# Reviewing mutations in a minibinder against a YD repeat protein

The starting design was a 76-residue helical minibinder, modelled across the strands of a Lactobacillales protein fragment annotated as YD repeat (two copies).

Target: MKNDADNFVSEEVITQEGKTVVQKYEYDSLGQVTQMTVCDKNKKKELASYAYSYDLAGNKLTSTETINGKEQTTGFTYDDNNRLLSMKNDDQTIKYEYDKNGNRVKQSGTDEVLDYIYDTGNRLQ

Starting binder: SDDADLFRIALNNLVSRQFPDDPELVERFRRFADRFFSGSDFDDPSARLVEQIFPIILGAPGDPRRSLLEFLERNR

Here is the predicted structure of the unmutated complex.
Amino acid sequence: MKNDADNFVSEEVITQEGKTVVQKYEYDSLGQVTQMTVCDKNKKKELASYAYSYDLAGNKLTSTETINGKEQTTGFTYDDNNRLLSMKNDDQTIKYEYDKNGNRVKQSGTDEVLDYIYDTGNRLQ
Amino acid sequence: SDDADLFRIALNNLVSRQFPDDPELVERFRRFADRFFSGSDFDDPSARLVEQIFPIILGAPGDPRRSLLEFLERNR
């Protein structure tokens, strides 16, 4: 069966083990995904949905996720080089720092701090 | 409720689409999903995993391949 994964796929229907999932997509005029939903076809029940907004550079600014009726919105910020600086939702804020080569060297938030160590080839250890 | 099985099917499809040239990663994810999303119950731990996985697969900011590998390692 030929894959329909062309640029503006609007719907996929997957049947496995007698169960059918429908994944639907919406796009903006630039071809960026603005919404995706996952539905149980047989029960006509939405299991999850995701909505996205973008800045002019194509960086994701917000993500609103609904999973089993629970909604959460995450906001994202970026530095002048379009590298992710922070992610924030109602529960936590996670922040990122970078070295002069662009490698992510620190991730911090309310729960834990992760320091990343790279070798001389800029590969995460 | 079939919700765990439906999420497993959806996530496996999305991972396969996101990483078509990395069958080892796709298979590693499939084994993870079989472990955590098989059966009839969709409990709170399963919902928390879905909340972490979908953003990674749907093009989270940064490096989605690295993010998925880190997620799989944390949930070995």

Binder helix 1 lay along target I14, V21, Q23 and L47, with salt bridges around the edges. Helix 3 rested on target M36, V38, Y50 and I67, and the following loop reached target F76 and L84. All structures and outcomes here were computed, and none was measured in an assay.

Mutations are always in the binder. The starting design served as the first lead.

## D3E + A10E

Carrying D3E + A10E, the binder was probably weaker than the current lead. E3 kept the salt bridge to target K45. A10 had made a backbone hydrogen bond to target Q23, whereas E10 pressed against Q23 and V38, and binder N13 lost its own bond to Q23. A large, charged side chain may have crowded this spot.

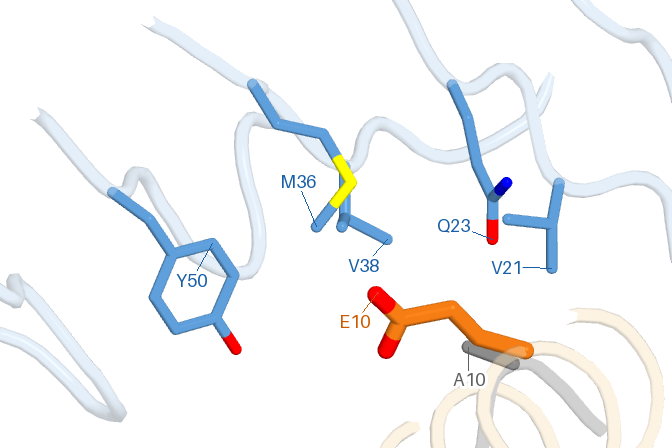
A10E near target Q23 and V38, with the old side chain gray, the new one orange and target residues blue. Throughout, dashed lines are the polar contacts of just the one model drawn; a bond that most other predictions lack is treated as absent in the text.

## L14I + F42Y + E51K

Built from the current lead, this variant was predicted to be neither stronger nor weaker. I14 preserved the contact with target Q23, and Y42 stayed off the interface. K51 still touched target I67 and added a salt bridge to target E65, with no evident net benefit.

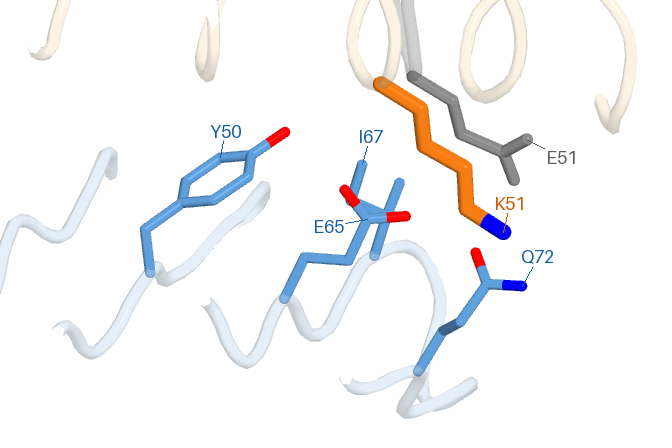
E51K beside target E65 and I67.

## R8H + F54M

For R8H + F54M, binding probably persisted unchanged. H8 gave up the salt bridge to target E17, and M54 kept target Y50 but lost M36 and V38. The contacts do not explain why these losses were tolerated.

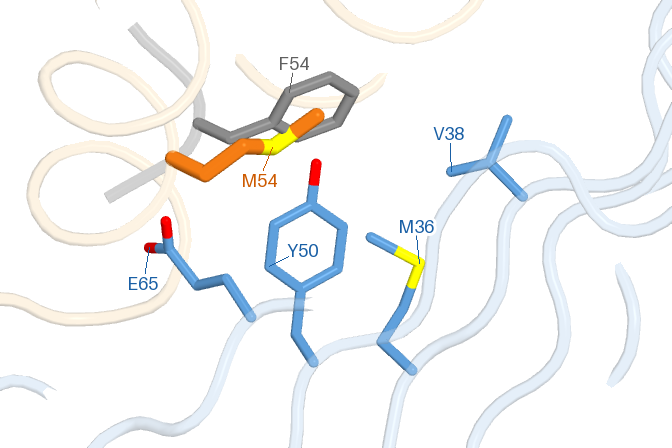
F54M among target M36, V38 and Y50.

## P55F + R66K

With P55F + R66K, the binder was predicted to bind more tightly, and this variant became the current lead. P55 had only grazed target E65; as the binder repositioned, F55 settled against target T74, F76 and I117. K66 lost the hydrogen bond to target Y118. Burying an aromatic ring in a largely hydrophobic patch is the likelier source of the gain, though neither mutation was tried alone.

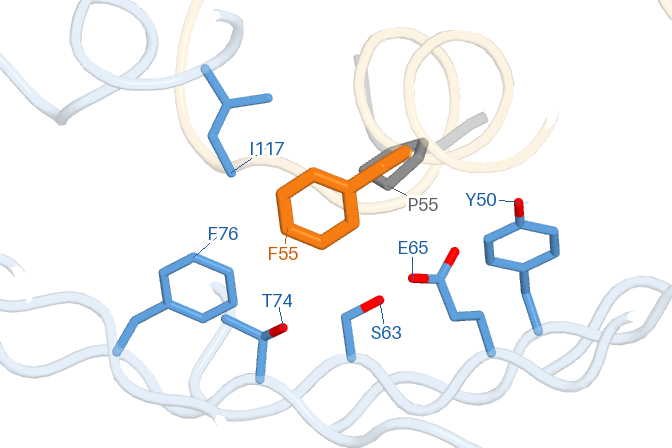
P55F near target T74, F76 and I117.

## Q52L + I56F

Carrying Q52L + I56F, the binder was probably weaker than the current lead. Q52 had lain against target V113 and Y116, and I56 against target I117. L52 only brushed I117, F56 found no lasting partner, and binder F55 lost I117 too. The added hydrophobicity apparently fitted this edge poorly.

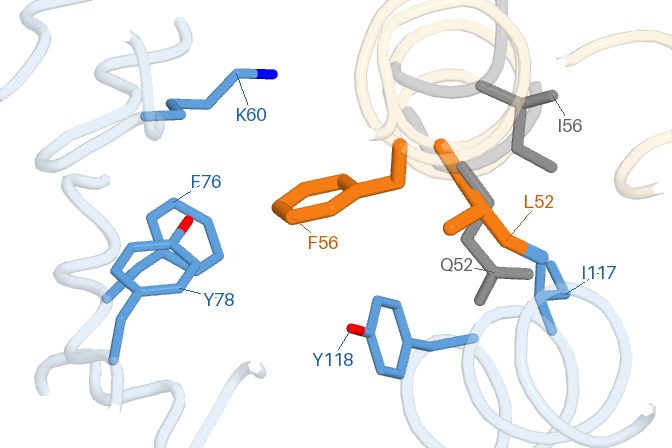
Q52L + I56F near target F76 and I117, with the old binder laid onto the new pose.

## F7A + F42W

This variant was predicted to be far weaker than the current lead. F7 had covered target L47, which A7 scarcely reached, while W42 only skimmed target I67 and N68. Binder A10 and L58 also lost backbone hydrogen bonds. Removing the ring at position 7 plausibly cost an anchor, although W42 may have contributed.

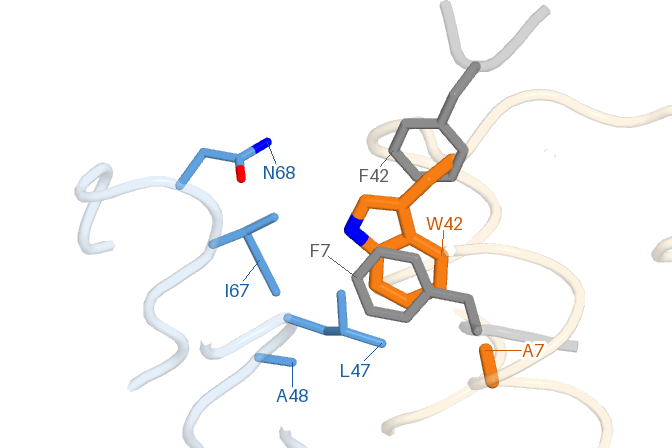
F7A + F42W near target L47, I67 and N68.

## P61H + R74E

For P61H + R74E, binding probably deteriorated. P61 had nestled among target F76, Y78 and L84. H61 instead touched target G58 and N59 and hydrogen-bonded to the backbone of target A57, while E74 lost target Y116. The new polar contact apparently did not repay the lost packing.

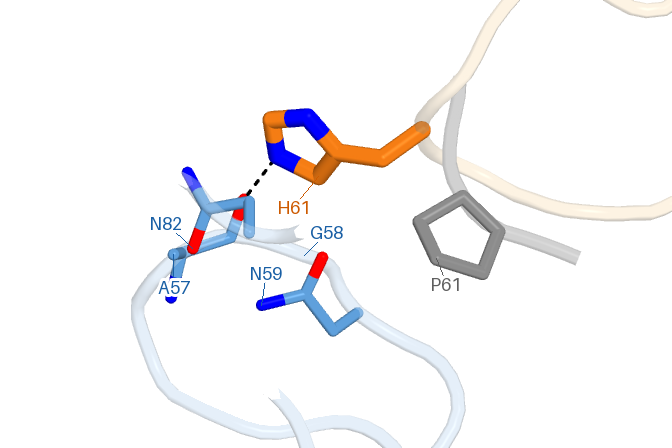
P61H near target A57, G58 and N59, with the old binder laid onto the new pose.

## I9N + G59L + N75I

With these mutations, the binder was predicted to bind far more loosely, and it could not be placed reliably on the target. I9 had rested on target I14, Q16 and V21, while G59 and N75 made only glancing contacts. Losing a hydrophobic side chain at 9 or adding bulk at 59 could be responsible, but there were no dependable new contacts to check.

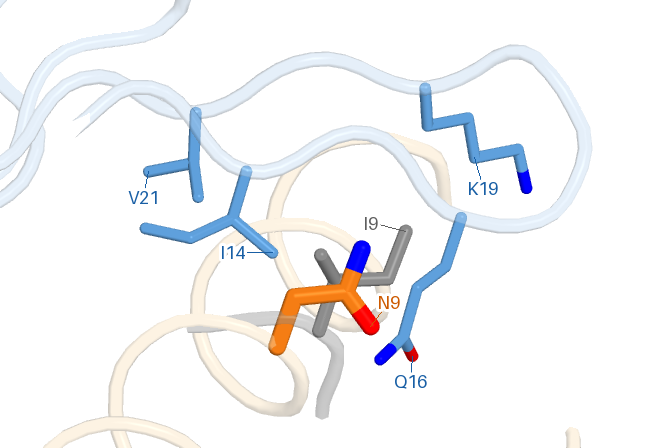
I9N with target I14, Q16 and V21.

## A10N + R48Q + F54L

Carrying A10N + R48Q + F54L, the binder was probably weaker than the current lead. N10 hydrogen-bonded to target Q23, but binder N13 lost its bond there, as it had with A10E. Q48 dropped a faint contact with target E112. L54 retained only target Y50, but M54 had done the same without penalty, which casts more suspicion on position 10.

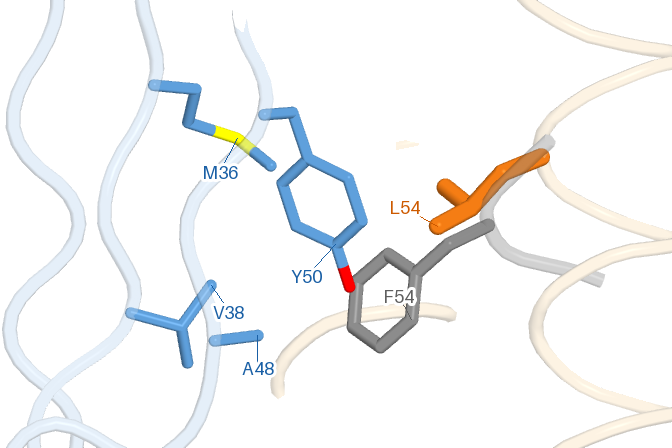
F54L among target M36, V38, A48 and Y50.

## L14Q + A60W

The L14Q + A60W variant was predicted to be weaker than the current lead. Q14 traded hydrophobic contact with target M36 for a hydrogen bond to target Y25. W60 reached target L84 but lost the alanine's contact with target I117 and its backbone bond to target K60. Either exchange could have been unfavorable.

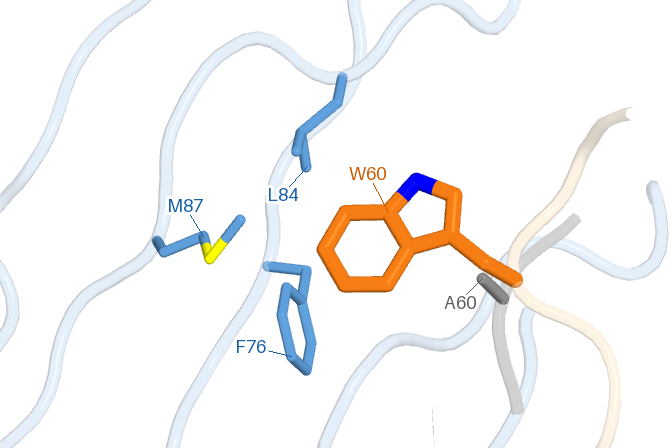
A60W near target F76, L84 and M87, with the old binder laid onto the new pose.

## N13E + L14H

For N13E + L14H, binding probably deteriorated sharply. N13 had hydrogen-bonded to target E12 and Q23, and E13 kept only a contact with target I14. Glutamate lacks the amide's hydrogen-bond donor and may have been repelled by E12. H14, like Q14, left target M36 for Y25, suggesting that position 14 prefers an aliphatic side chain.

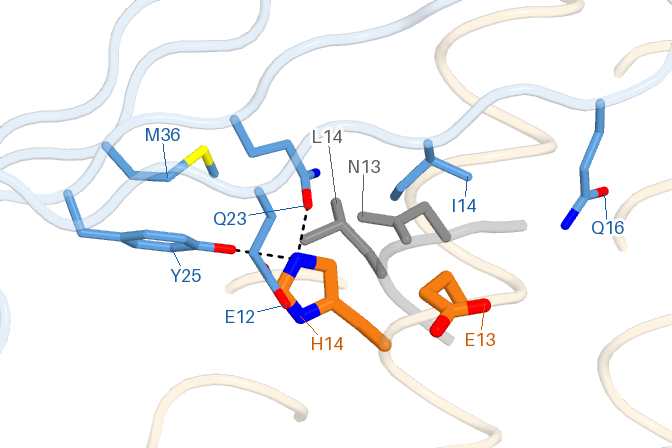
N13E + L14H near target E12, Q23, Y25 and M36.

## R48H + Q52Y

With R48H + Q52Y, the binder was expected to bind more loosely. H48 gained target V113, while Y52 moved from target V113 and Y116 to L114. Binder F55 and A60 both lost target I117, so the rings may have displaced useful packing nearby.

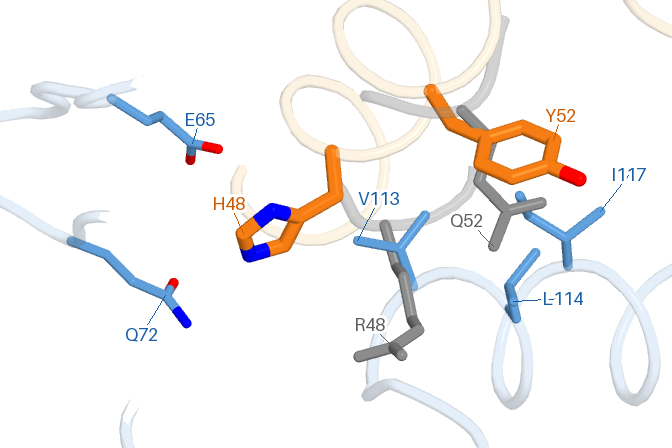
R48H + Q52Y near target V113, L114 and I117, with the old binder laid onto the new pose.

## I9M + N75W

Carrying I9M + N75W, the binder was probably no different in strength from the current lead. M9 kept target I14, Q16 and V21 and extended to T15 and K19, consistent with a flexible hydrophobic chain standing in for isoleucine. W75 reached target I117 without evident benefit.

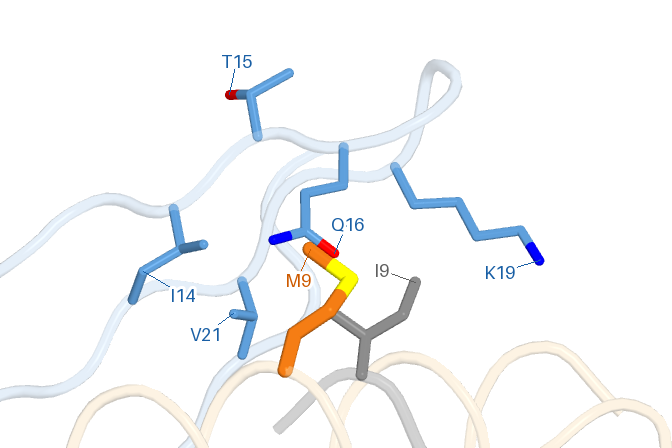
I9M among target I14, Q16, K19 and V21.

## A10N + R74L

This variant was predicted to be weaker than the current lead. L74 preserved the contact with target Y116. N10 touched target V21 and V38 and bonded to Q23, and once more binder N13 lost its bond to Q23. That recurring loss suggests position 10 needs to be small, though it was never changed alone.

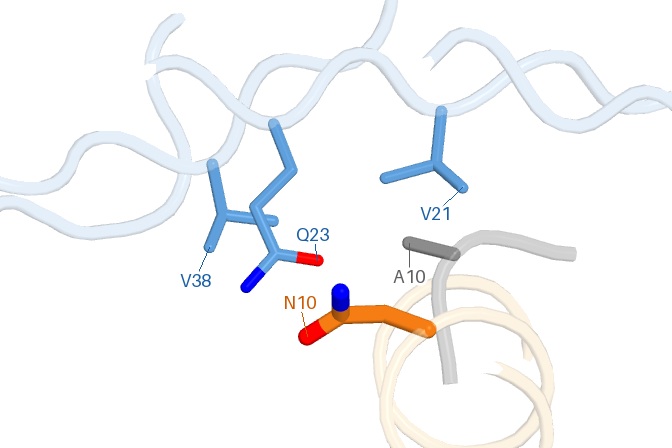
A10N beside target V21, Q23 and V38.

## D3L + Q52E

For D3L + Q52E, binding probably improved, and the variant became the current lead. L3 gave up the salt bridge to target K45 and lightly touched target L47 and N68. E52 lay against target Y116 and I117, where Q52 had met V113 and Y116. Binder F7 gained target I67, and binder E51 formed a salt bridge with target K70. These indirect gains may explain the result better than the mutated residues' own contacts.

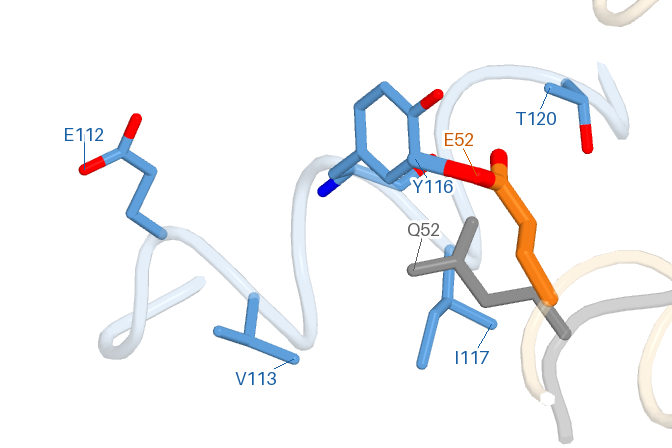
Q52E near target V113, Y116 and I117.

## I9Y + L58I

With I9Y + L58I, the binder was predicted to bind far more loosely than the current lead. I58 reproduced the leucine's contacts, but Y9 left target I14 and V21 and hydrogen-bonded to target E17. Binder E51 also lost its bridge to target K70. Tyrosine was probably too bulky for a site that accepted isoleucine and methionine.

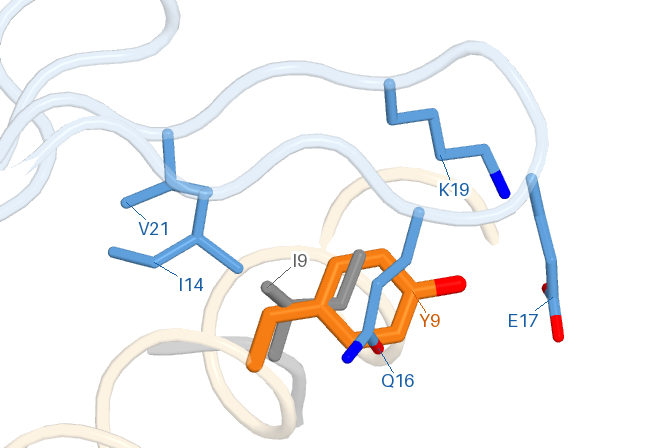
I9Y near target I14, E17 and V21.

## S38R + D41E + A47E

Carrying S38R + D41E + A47E, the binder was probably stronger than the current lead, which it replaced. None of the original residues had held a lasting contact. R38 formed a salt bridge with target E17, E47 hydrogen-bonded to target N68, and E41 stayed clear. The longer polar side chains plausibly extended the interface, outweighing a lost bridge between binder D5 and target K19.

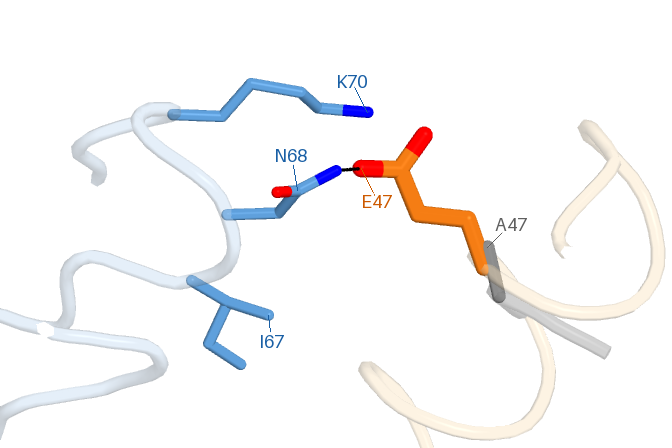
A47E near target I67, N68 and K70.

## The final design and what the target wants

The best design overall combined D3L, S38R, D41E, A47E, Q52E, P55F and R66K. It was predicted to bind far better than the start, with a confidently modelled interface.

Final binder: SDLADLFRIALNNLVSRQFPDDPELVERFRRFADRFFRGSEFDDPSERLVEEIFFIILGAPGDPRKSLLEFLERNR

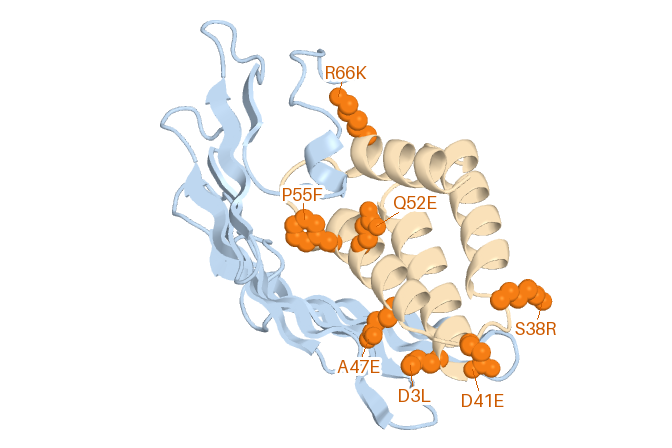
The final complex, with the target pale blue, the binder pale orange and side chains that differ from the start as orange spheres.

Since mutations came in groups, preferences at single positions remain inferences. On helix 1, the predictions favored phenylalanine at 7 over target L47, isoleucine or methionine at 9 against target I14 and V21, and leucine or isoleucine at 14. Alanine at 10 appeared to leave room for N13 to bond with target E12 and Q23.

Further along, they favored hydrophobic residues at 54 and 58 over target Y50, small residues at 59 and 60 with backbone bonds to target K60, and proline at 61 against target F76 and L84. Phenylalanine at 55 accompanied a gain, though its partners shifted to target M87 and L114 in the final model. At the rim, they favored arginine at 38 facing target E17, and glutamates at 47 and 52 beside target N68 and V113.

The changes to avoid, by these predictions, were shrinking position 7, enlarging 10, putting an acid at 13, polar residues at 9 or 14, and leucine or tyrosine at 52. New hydrogen bonds repeatedly failed to compensate when they displaced hydrophobic packing.